# Editing a minibinder against a Rheinheimera STAS domain protein

The target is a STAS domain-containing protein from Rheinheimera, and the sequence used here may be just one domain of it.

Target sequence: MTDQILFACVDQCCFFKLSGELRYTNASGMDDLVERLFSAKIQCTELVVDLNQASFIDSTYIGLLAALARYAQQHQLAKPVLFCTVPAINELLLSLCFDQAFDLVQQSTDPDIDLTSVQAMPYSDQQKGQMILRAHEALIALNEQNKTQFQSVVDLLKQQLS

Starting binder, 64 residues: QDFFEKTLEAFQELLEKKLDSSGAKIRVLFLAFIDLMEFLFGISEKEAEEMFEELYKKVREKKQ

Predicted structure:
Amino acid sequence: MTDQILFACVDQCCFFKLSGELRYTNASGMDDLVERLFSAKIQCTELVVDLNQASFIDSTYIGLLAALARYAQQHQLAKPVLFCTVPAINELLLSLCFDQAFDLVQQSTDPDIDLTSVQAMPYSDQQKGQMILRAHEALIALNEQNKTQFQSVVDLLKQQLS
Amino acid sequence: QDFFEKTLEAFQELLEKKLDSSGAKIRVLFLAFIDLMEFLFGISEKEAEEMFEELYKKVREKKQ
Repeated sequence: MTDQILFACVDQCCFFKLSGELRYTNASGMDDLVERLFSAKIQCTELVVDLNQASFIDSTYIGLLAALARYAQQHQLAKPVLFCTVPAINELLLSLCFDQAFDLVQQSTDPDIDLTSVQAMPYSDQQKGQMILRAHEALIALNEQNKTQFQSVVDLLKQQLS
Repeated sequence: QDFFEKTLEAFQELLEKKLDSSGAKIRVLFLAFIDLMEFLFGISEKEAEEMFEELYKKVREKKQ
């Protein structure tokens, strides 16, 4: 079984290495890390994401990355750095103006730190729905273009989940 | 059923707005559609792909 989410926080630099197909159905570990950042259970002043081993990403997982950029903005941190050499993923991120929220770097990484596998957590349907909603709320919060594209999605999810 | 129809109408409207946009923007809309069809209605990825293609054709024909 391939470790899909590898994480470390060293000297308040949080490093996320995400591998394989990144879909809402396997996103609970990443969602948990994001929630731990916002609840101050993880202390972080620099954020680095490595997508070089990702083969696919859906809109929900992109929204979880947007939440990292939102965290950095709220804490007046530097833009997160995102490493990705996968052309199809870079095209999706650029279409959502991620270059304004991240420093996008088309290079491989070779970090000199030990990364830990993040365990999948079983989410109920209610938990999955709330995660999908939060992810798309993060996308619409990044800029007006994303708001125009995803506001209807957020509205539909709120109607179902209330 | 009403909610299913509302969902399809919302995506049709979004697709009408994005028809002339970049392929990547349409692809993101497609990915969101797949996720919602599967999560909200239990519709398989393959069936949702077919549904999105049908919406796309419908929107293209309206524009002409």

The site on the target combines loop residues, including Tyr24, Phe56 and Asp58, with helical stretches around Leu92, Ile132 and Gln149 to Leu161. The binder meets it mainly through its first two helices.

Each candidate is compared with the parent, the best design so far. All structures and binding effects described here are computed predictions, not measurements.

## D35N and E38H

What happens when D35N and E38H replace two acids in binder helix 2? The pair is predicted to be neutral, and the parent stays.

Binder Asp35 sits near the like charge of target Asp58. Asn35 removes that pairing and hydrogen-bonds to target Ser59 as well as Thr60, while binder His38 keeps Glu38's hydrogen bond to target Tyr24. The tidier electrostatics bring no net gain here.

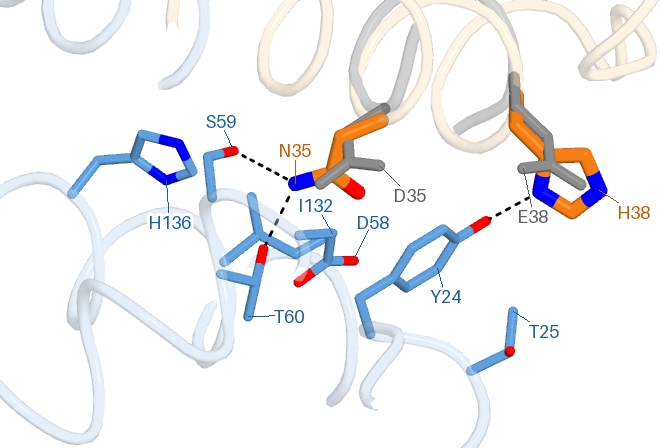
D35N and E38H near target Tyr24, Asp58 and Thr60, with old side chains in gray, new ones in orange and target residues in blue. Only one of the repeated predictions is pictured each time, with dashes for its possible hydrogen bonds; a bond that most other predictions lack is treated as absent in the text.

## F3H, A24K and L29V

How does the binder take F3H in helix 1 with A24K and L29V in helix 2? This candidate ranks far lower.

Binder Phe3 lies against target Leu156, Gln159 and Gln160, whereas His3 keeps only Gln160, adding a hydrogen bond to it. Binder Lys24 still touches target Glu91, and Val29 makes fuller contact with target Gln149. Lost hydrophobic cover over Leu156 is a plausible cost, though the edits are not separated.

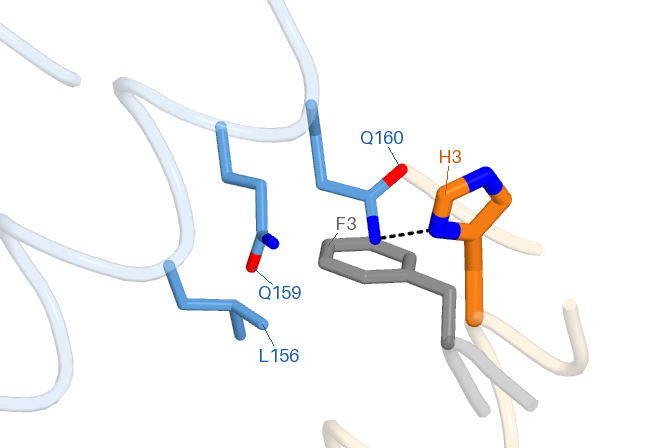
F3H beside target Leu156, Gln159 and Gln160.

## F11L, F39I and L40M

What about the hydrophobic swaps F11L, F39I and L40M? Together they are predicted to be strongly deleterious.

In the parent, Phe11 touches target Val153, Leu40 touches target Gln160, and Phe39 nestles among target Tyr24, Asp125, Lys128, Gly129 and Ile132. The candidate cannot be placed reliably on the target, so its contacts are unknown. Smaller side chains may fail to fill the space the two rings occupied.

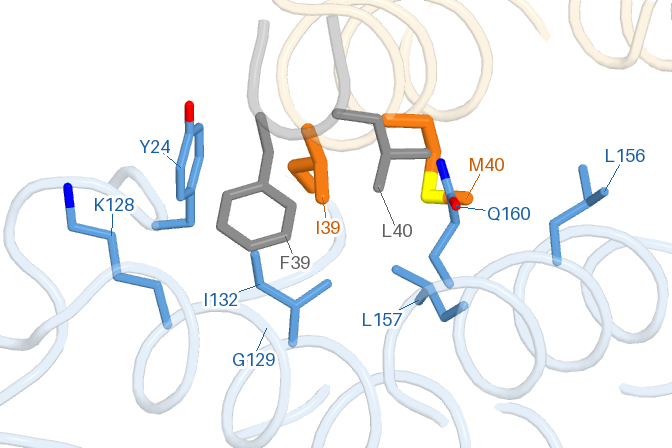
F39I and L40M with target Tyr24, Ile132, Leu157 and Gln160.

## K6G and L36Y

Where do K6G in helix 1 and L36Y in helix 2 leave the design? It ranks lower than the parent.

Binder Tyr36 keeps leucine's contact with target Val153, hydrogen-bonds to its backbone and reaches target Leu157. Binder position 6 only grazes the target either way, but nearby Phe3 loses target Gln159 and Thr7 loses target Leu156. Glycine may loosen helix 1, or the bulky tyrosine may displace it.

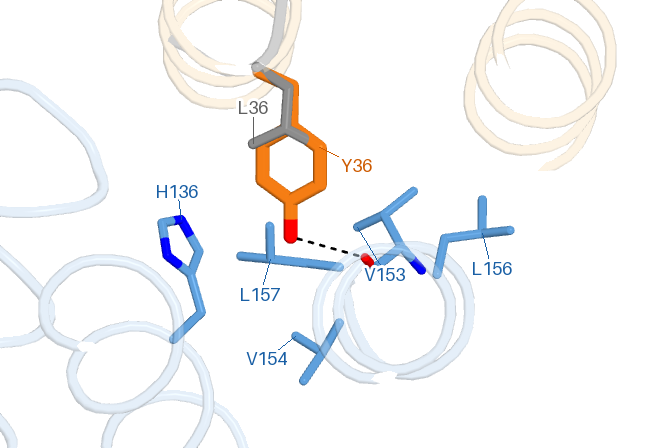
L36Y among target Val153, Leu156 and Leu157.

## K6R, R27K and L36I

Do K6R, R27K and L36I change the ranking? Hardly: the candidate is about level with the parent and is not kept.

Binder Arg6 gains a hydrogen bond to target Gln159, and Lys27 rests on target Leu92 as arginine did. Binder Ile36 touches target Leu157 in addition to Val153. Each edit preserves its side chain's character, which may be why so little changes.

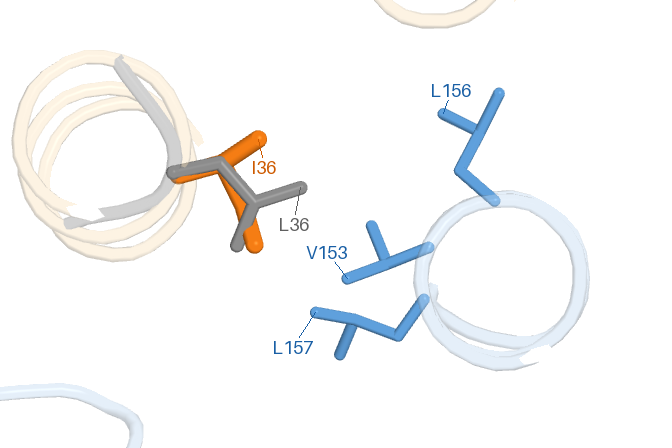
L36I next to target Val153, Leu156 and Leu157.

## K18Y and L31M

What comes of pairing K18Y in helix 1 with L31M in helix 2? The predicted effect is neutral, so the parent remains.

Binder Tyr18 stays against target Gln149 and hydrogen-bonds to its backbone. Binder Met31 keeps target Phe56 and Leu92 and extends to Asp58. Meanwhile, binder Asp35 loses its hydrogen bond to target Thr60, so gains and losses may cancel.

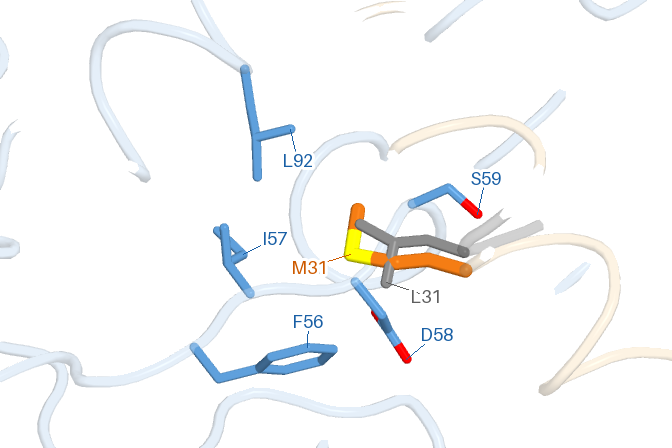
L31M with target Phe56, Asp58 and Leu92.

## D35K and F39G

How do D35K and F39G, both in helix 2, fare? They are predicted to be severely deleterious.

A lysine at binder position 35 could in principle complement target Asp58, but no trustworthy bound arrangement emerges to show it. Glycine removes the whole ring that lay between target Tyr24 and Ile132, and it also tends to weaken helices. That edit is the likelier culprit, although the lysine may contribute.

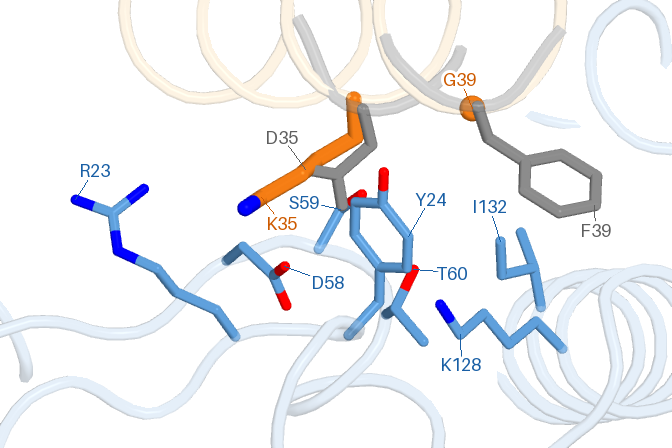
F39G and D35K, laid onto the parent's pose, near target Tyr24, Asp58 and Ile132.

## V28T and L40N

What do the polar edits V28T and L40N do in helix 2? The candidate ranks lower.

Binder Val28 sits in a hydrophobic patch formed by target Leu92, Leu96 and Phe150. Thr28 retains only Leu96 of these and hydrogen-bonds to target Gln149. Binder Asn40 still touches target Gln160. Polar groups are costly to take out of water, which probably suits these greasy surroundings poorly.

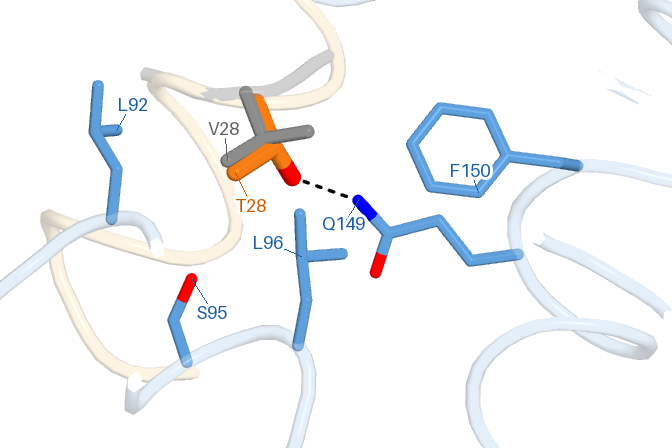
V28T amid target Leu92, Leu96, Gln149 and Phe150.

## F39W and L40M

And if F39W is combined with L40M? This candidate ranks higher and becomes the parent.

Binder Trp39 keeps target Tyr24, Gly129 and Ile132, gives up Lys128 and reaches Leu157, Gln160 and Leu161. It also hydrogen-bonds to the backbone of target Asp125. Binder Met40 adds target Leu156 and Leu157 to leucine's contact with Gln160. The pair seems to fill the space along the target's last helix more completely, though neither edit can be credited alone.

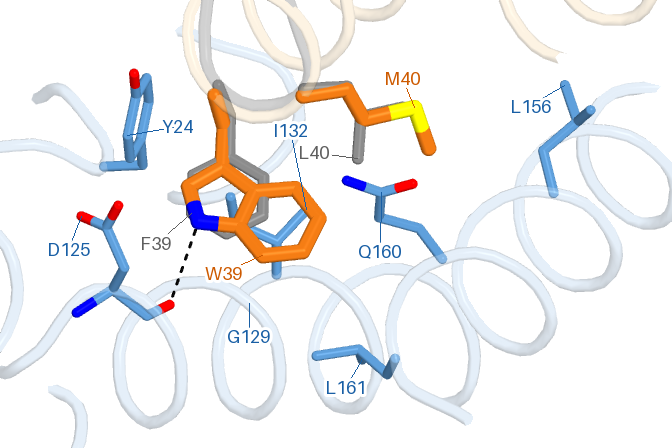
F39W and L40M with target Tyr24, Asp125, Ile132, Leu156 and Leu161.

## F3H, L29M and M40A

How does the new parent respond to F3H, L29M and M40A? The combination is predicted to be deleterious.

Binder His3 again hydrogen-bonds to target Gln160 while losing Leu156 and Gln159. Binder Ala40 no longer reaches target Leu156 or Leu157, though its backbone bonds to Gln160, and binder Met29 settles against target Gln149. Thinner hydrophobic packing around Leu156 probably outweighs the new polar contacts.

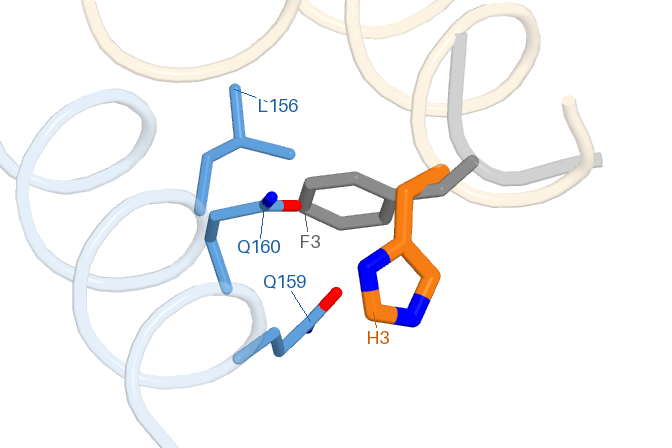
F3H alongside target Leu156, Gln159 and Gln160.

## K18A, A24M and E38D

What is the effect of K18A, A24M and E38D? The design ranks about the same, and the edits are dropped.

Binder Ala18 lets go of target Gln149, while Met24 adds target Leu92 to its Glu91 contact. The shorter binder Asp38 still hydrogen-bonds to target Tyr24. These positions appear tolerant, at least in combination.

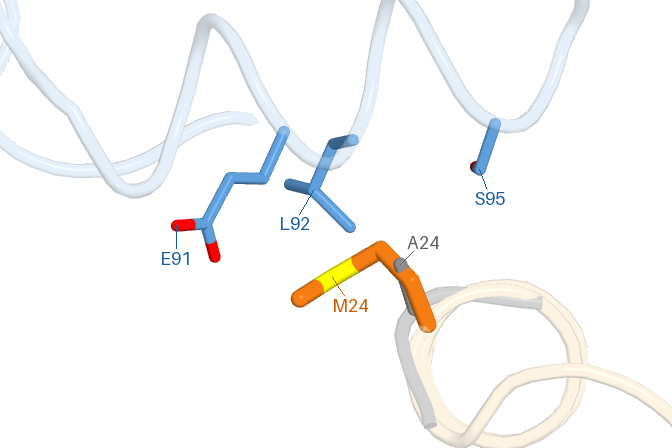
A24M near target Glu91, Leu92 and Ser95.

## F3M, E38N and W39F

What follows from F3M, E38N and the reversal W39F? The set is predicted to be neutral, and the parent keeps Trp39.

Binder Met3 holds on to target Leu156 and Gln159, which histidine did not, and Asn38 preserves the hydrogen bond to target Tyr24. With Met40 beside it, binder Phe39 now reaches target Leu157 and Leu161 as well as its original partners. Either aromatic ring seems workable here, so the earlier gain need not come from tryptophan itself.

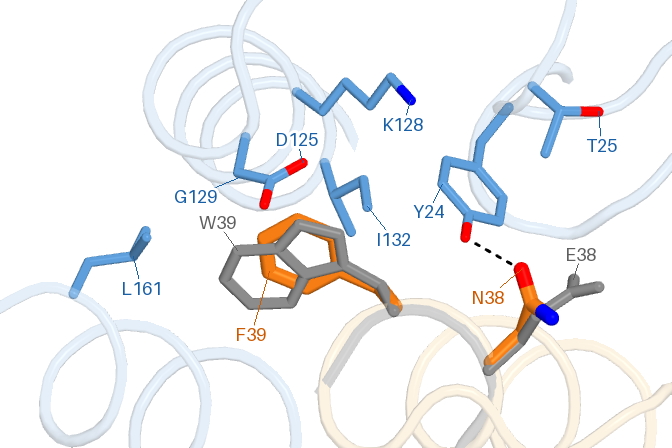
W39F and E38N with target Tyr24, Lys128, Ile132 and Leu161.

## L31M, A32D and D35N

How do L31M, A32D and D35N play out in the middle of helix 2? They are predicted to be beneficial, and all three are carried forward.

Binder Ala32 only brushes the target. Asp32 hydrogen-bonds to target Ser59 and His136 and lies against His136 and Val153. Binder Asn35 trades its bonding with target Thr60 for a hydrogen bond to Asp58, removing the like-charge pairing, while Met31 keeps leucine's partners.

L31M and D35N each appeared in a neutral candidate earlier, which points toward Asp32 without isolating it. The edits may also cooperate, since neutralizing position 35 could make an acid one turn away easier to accommodate.

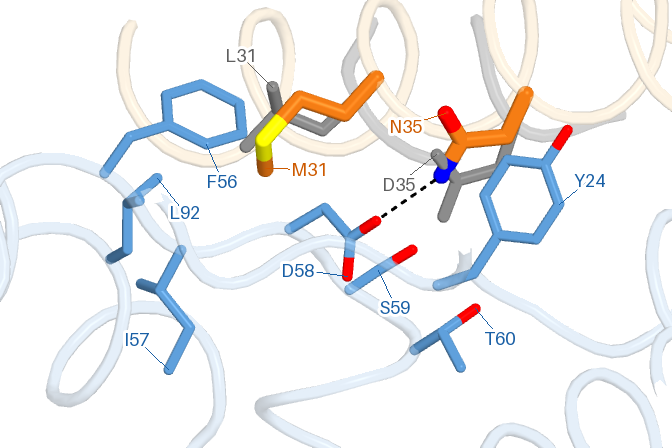
L31M and D35N near target Tyr24, Phe56, Asp58 and Ser59.

## A10P and K25I

Where does a candidate with A10P and K25I land? It ranks far below the new parent.

Binder Pro10 still touches target Leu156, but Phe3 loses its hold on target Leu156, Gln159 and Gln160. Proline cannot donate a backbone hydrogen bond and plausibly distorts helix 1. In helix 2, Ile25 meets target Gln149 and Phe150, but gives up the Ser95 contact and the backbone hydrogen bond to Gln149, which may add to the cost.

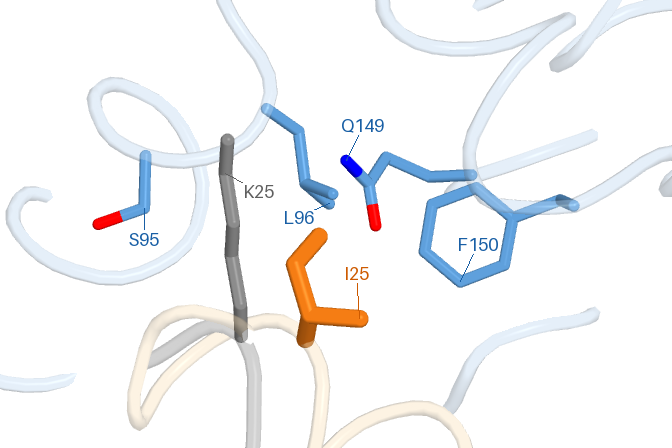
K25I beside target Ser95, Gln149 and Phe150.

## T7V, E16D and V28I

What do T7V, E16D and V28I bring? The predicted effect is neutral, leaving the parent in place.

Binder Val7 touches target Leu156 just as threonine did, and position 16 has no lasting contact in either form. Binder Ile28 keeps target Leu96, Gln149 and Phe150 and adds Leu92. The patch seems to accept a slightly larger hydrophobic group without rewarding it.

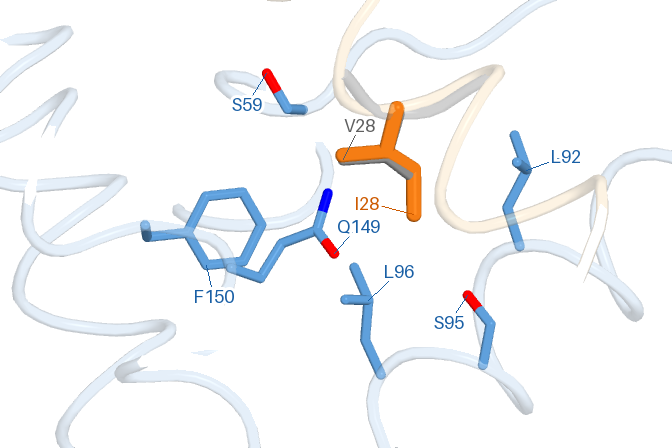
V28I among target Leu92, Leu96 and Phe150.

## F11L, L14W and E38Q

How do F11L and L14W in helix 1 combine with E38Q? The candidate ranks much lower.

Binder Leu11 meets target Leu156 instead of Val153, and Trp14 spreads from target Ser152 onto Val153. Binder Phe3 loses target Leu156, Lys6 loses target Gln159, and Gln38 only skims target Tyr24, without the old hydrogen bond. Helix 1 may be seated less well. Both candidates containing F11L fall sharply, although each has other edits.

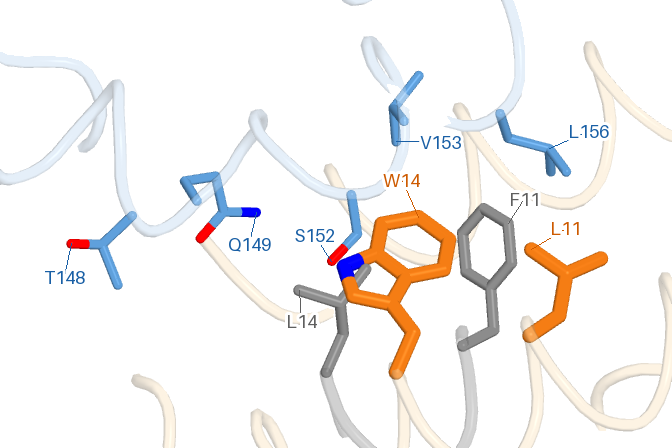
L14W and F11L with target Ser152, Val153 and Leu156.

## V28I and E38N

What happens when V28I comes with E38N? The candidate ranks about level with the parent, which is retained.

Binder Ile28 again adds target Leu92, and Asn38 maintains the hydrogen bond to target Tyr24. A salt bridge also appears between binder Glu45 and target Arg23. The contacts do not explain why these additions yield no gain.

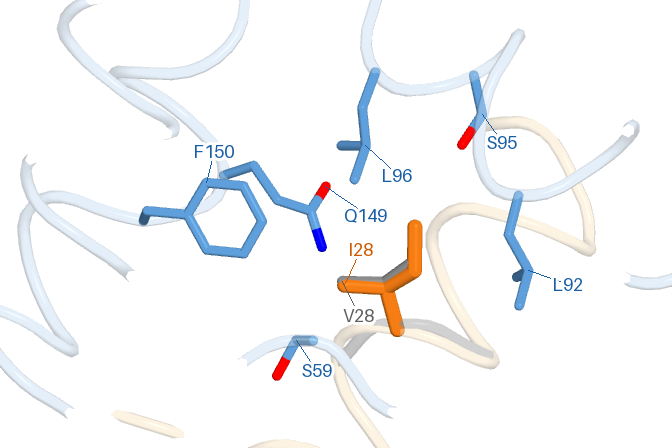
V28I near target Leu92, Leu96, Gln149 and Phe150.

## The resulting design and what the target wants

The best design overall carries L31M, A32D, D35N, F39W and L40M. It ranks higher than the start, and its interface is predicted with confidence.

Final binder: QDFFEKTLEAFQELLEKKLDSSGAKIRVLFMDFINLMEWMFGISEKEAEEMFEELYKKVREKKQ

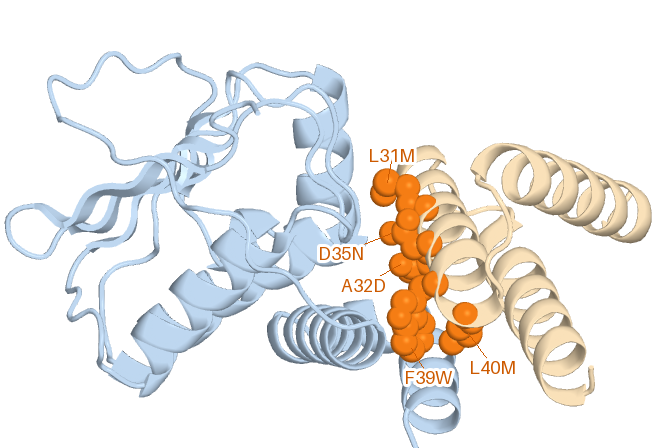
The whole final complex, with the target in pale blue, the binder in pale orange and side chains that differ from the start as orange spheres.

The predictions favor a mostly hydrophobic helix 2 with a small polar center. Binder position 39 suits an aromatic ring, tryptophan or phenylalanine, between target Tyr24 and Ile132, with methionine at 40 covering target Leu156 and Leu157. Position 28 suits valine or isoleucine against target Leu96 and Phe150, and position 31 takes leucine or methionine. At the polar center, binder Asp32 with Asn35 is favored opposite target Ser59, His136 and Asp58. Binder position 38 accepts several side chains that hydrogen-bond to target Tyr24.

In helix 1, the predictions favor phenylalanine or methionine at position 3 against target Leu156, and keeping Phe11 against target Val153. They disfavor candidates with glycine or proline in these helices, smaller nonaromatic residues at 11 or 39, bulky rings at 14 or 36, or hydrogen bonds gained at the expense of hydrophobic packing at 3, 28 or 40. Because every candidate combines edits, each of these preferences is an inference.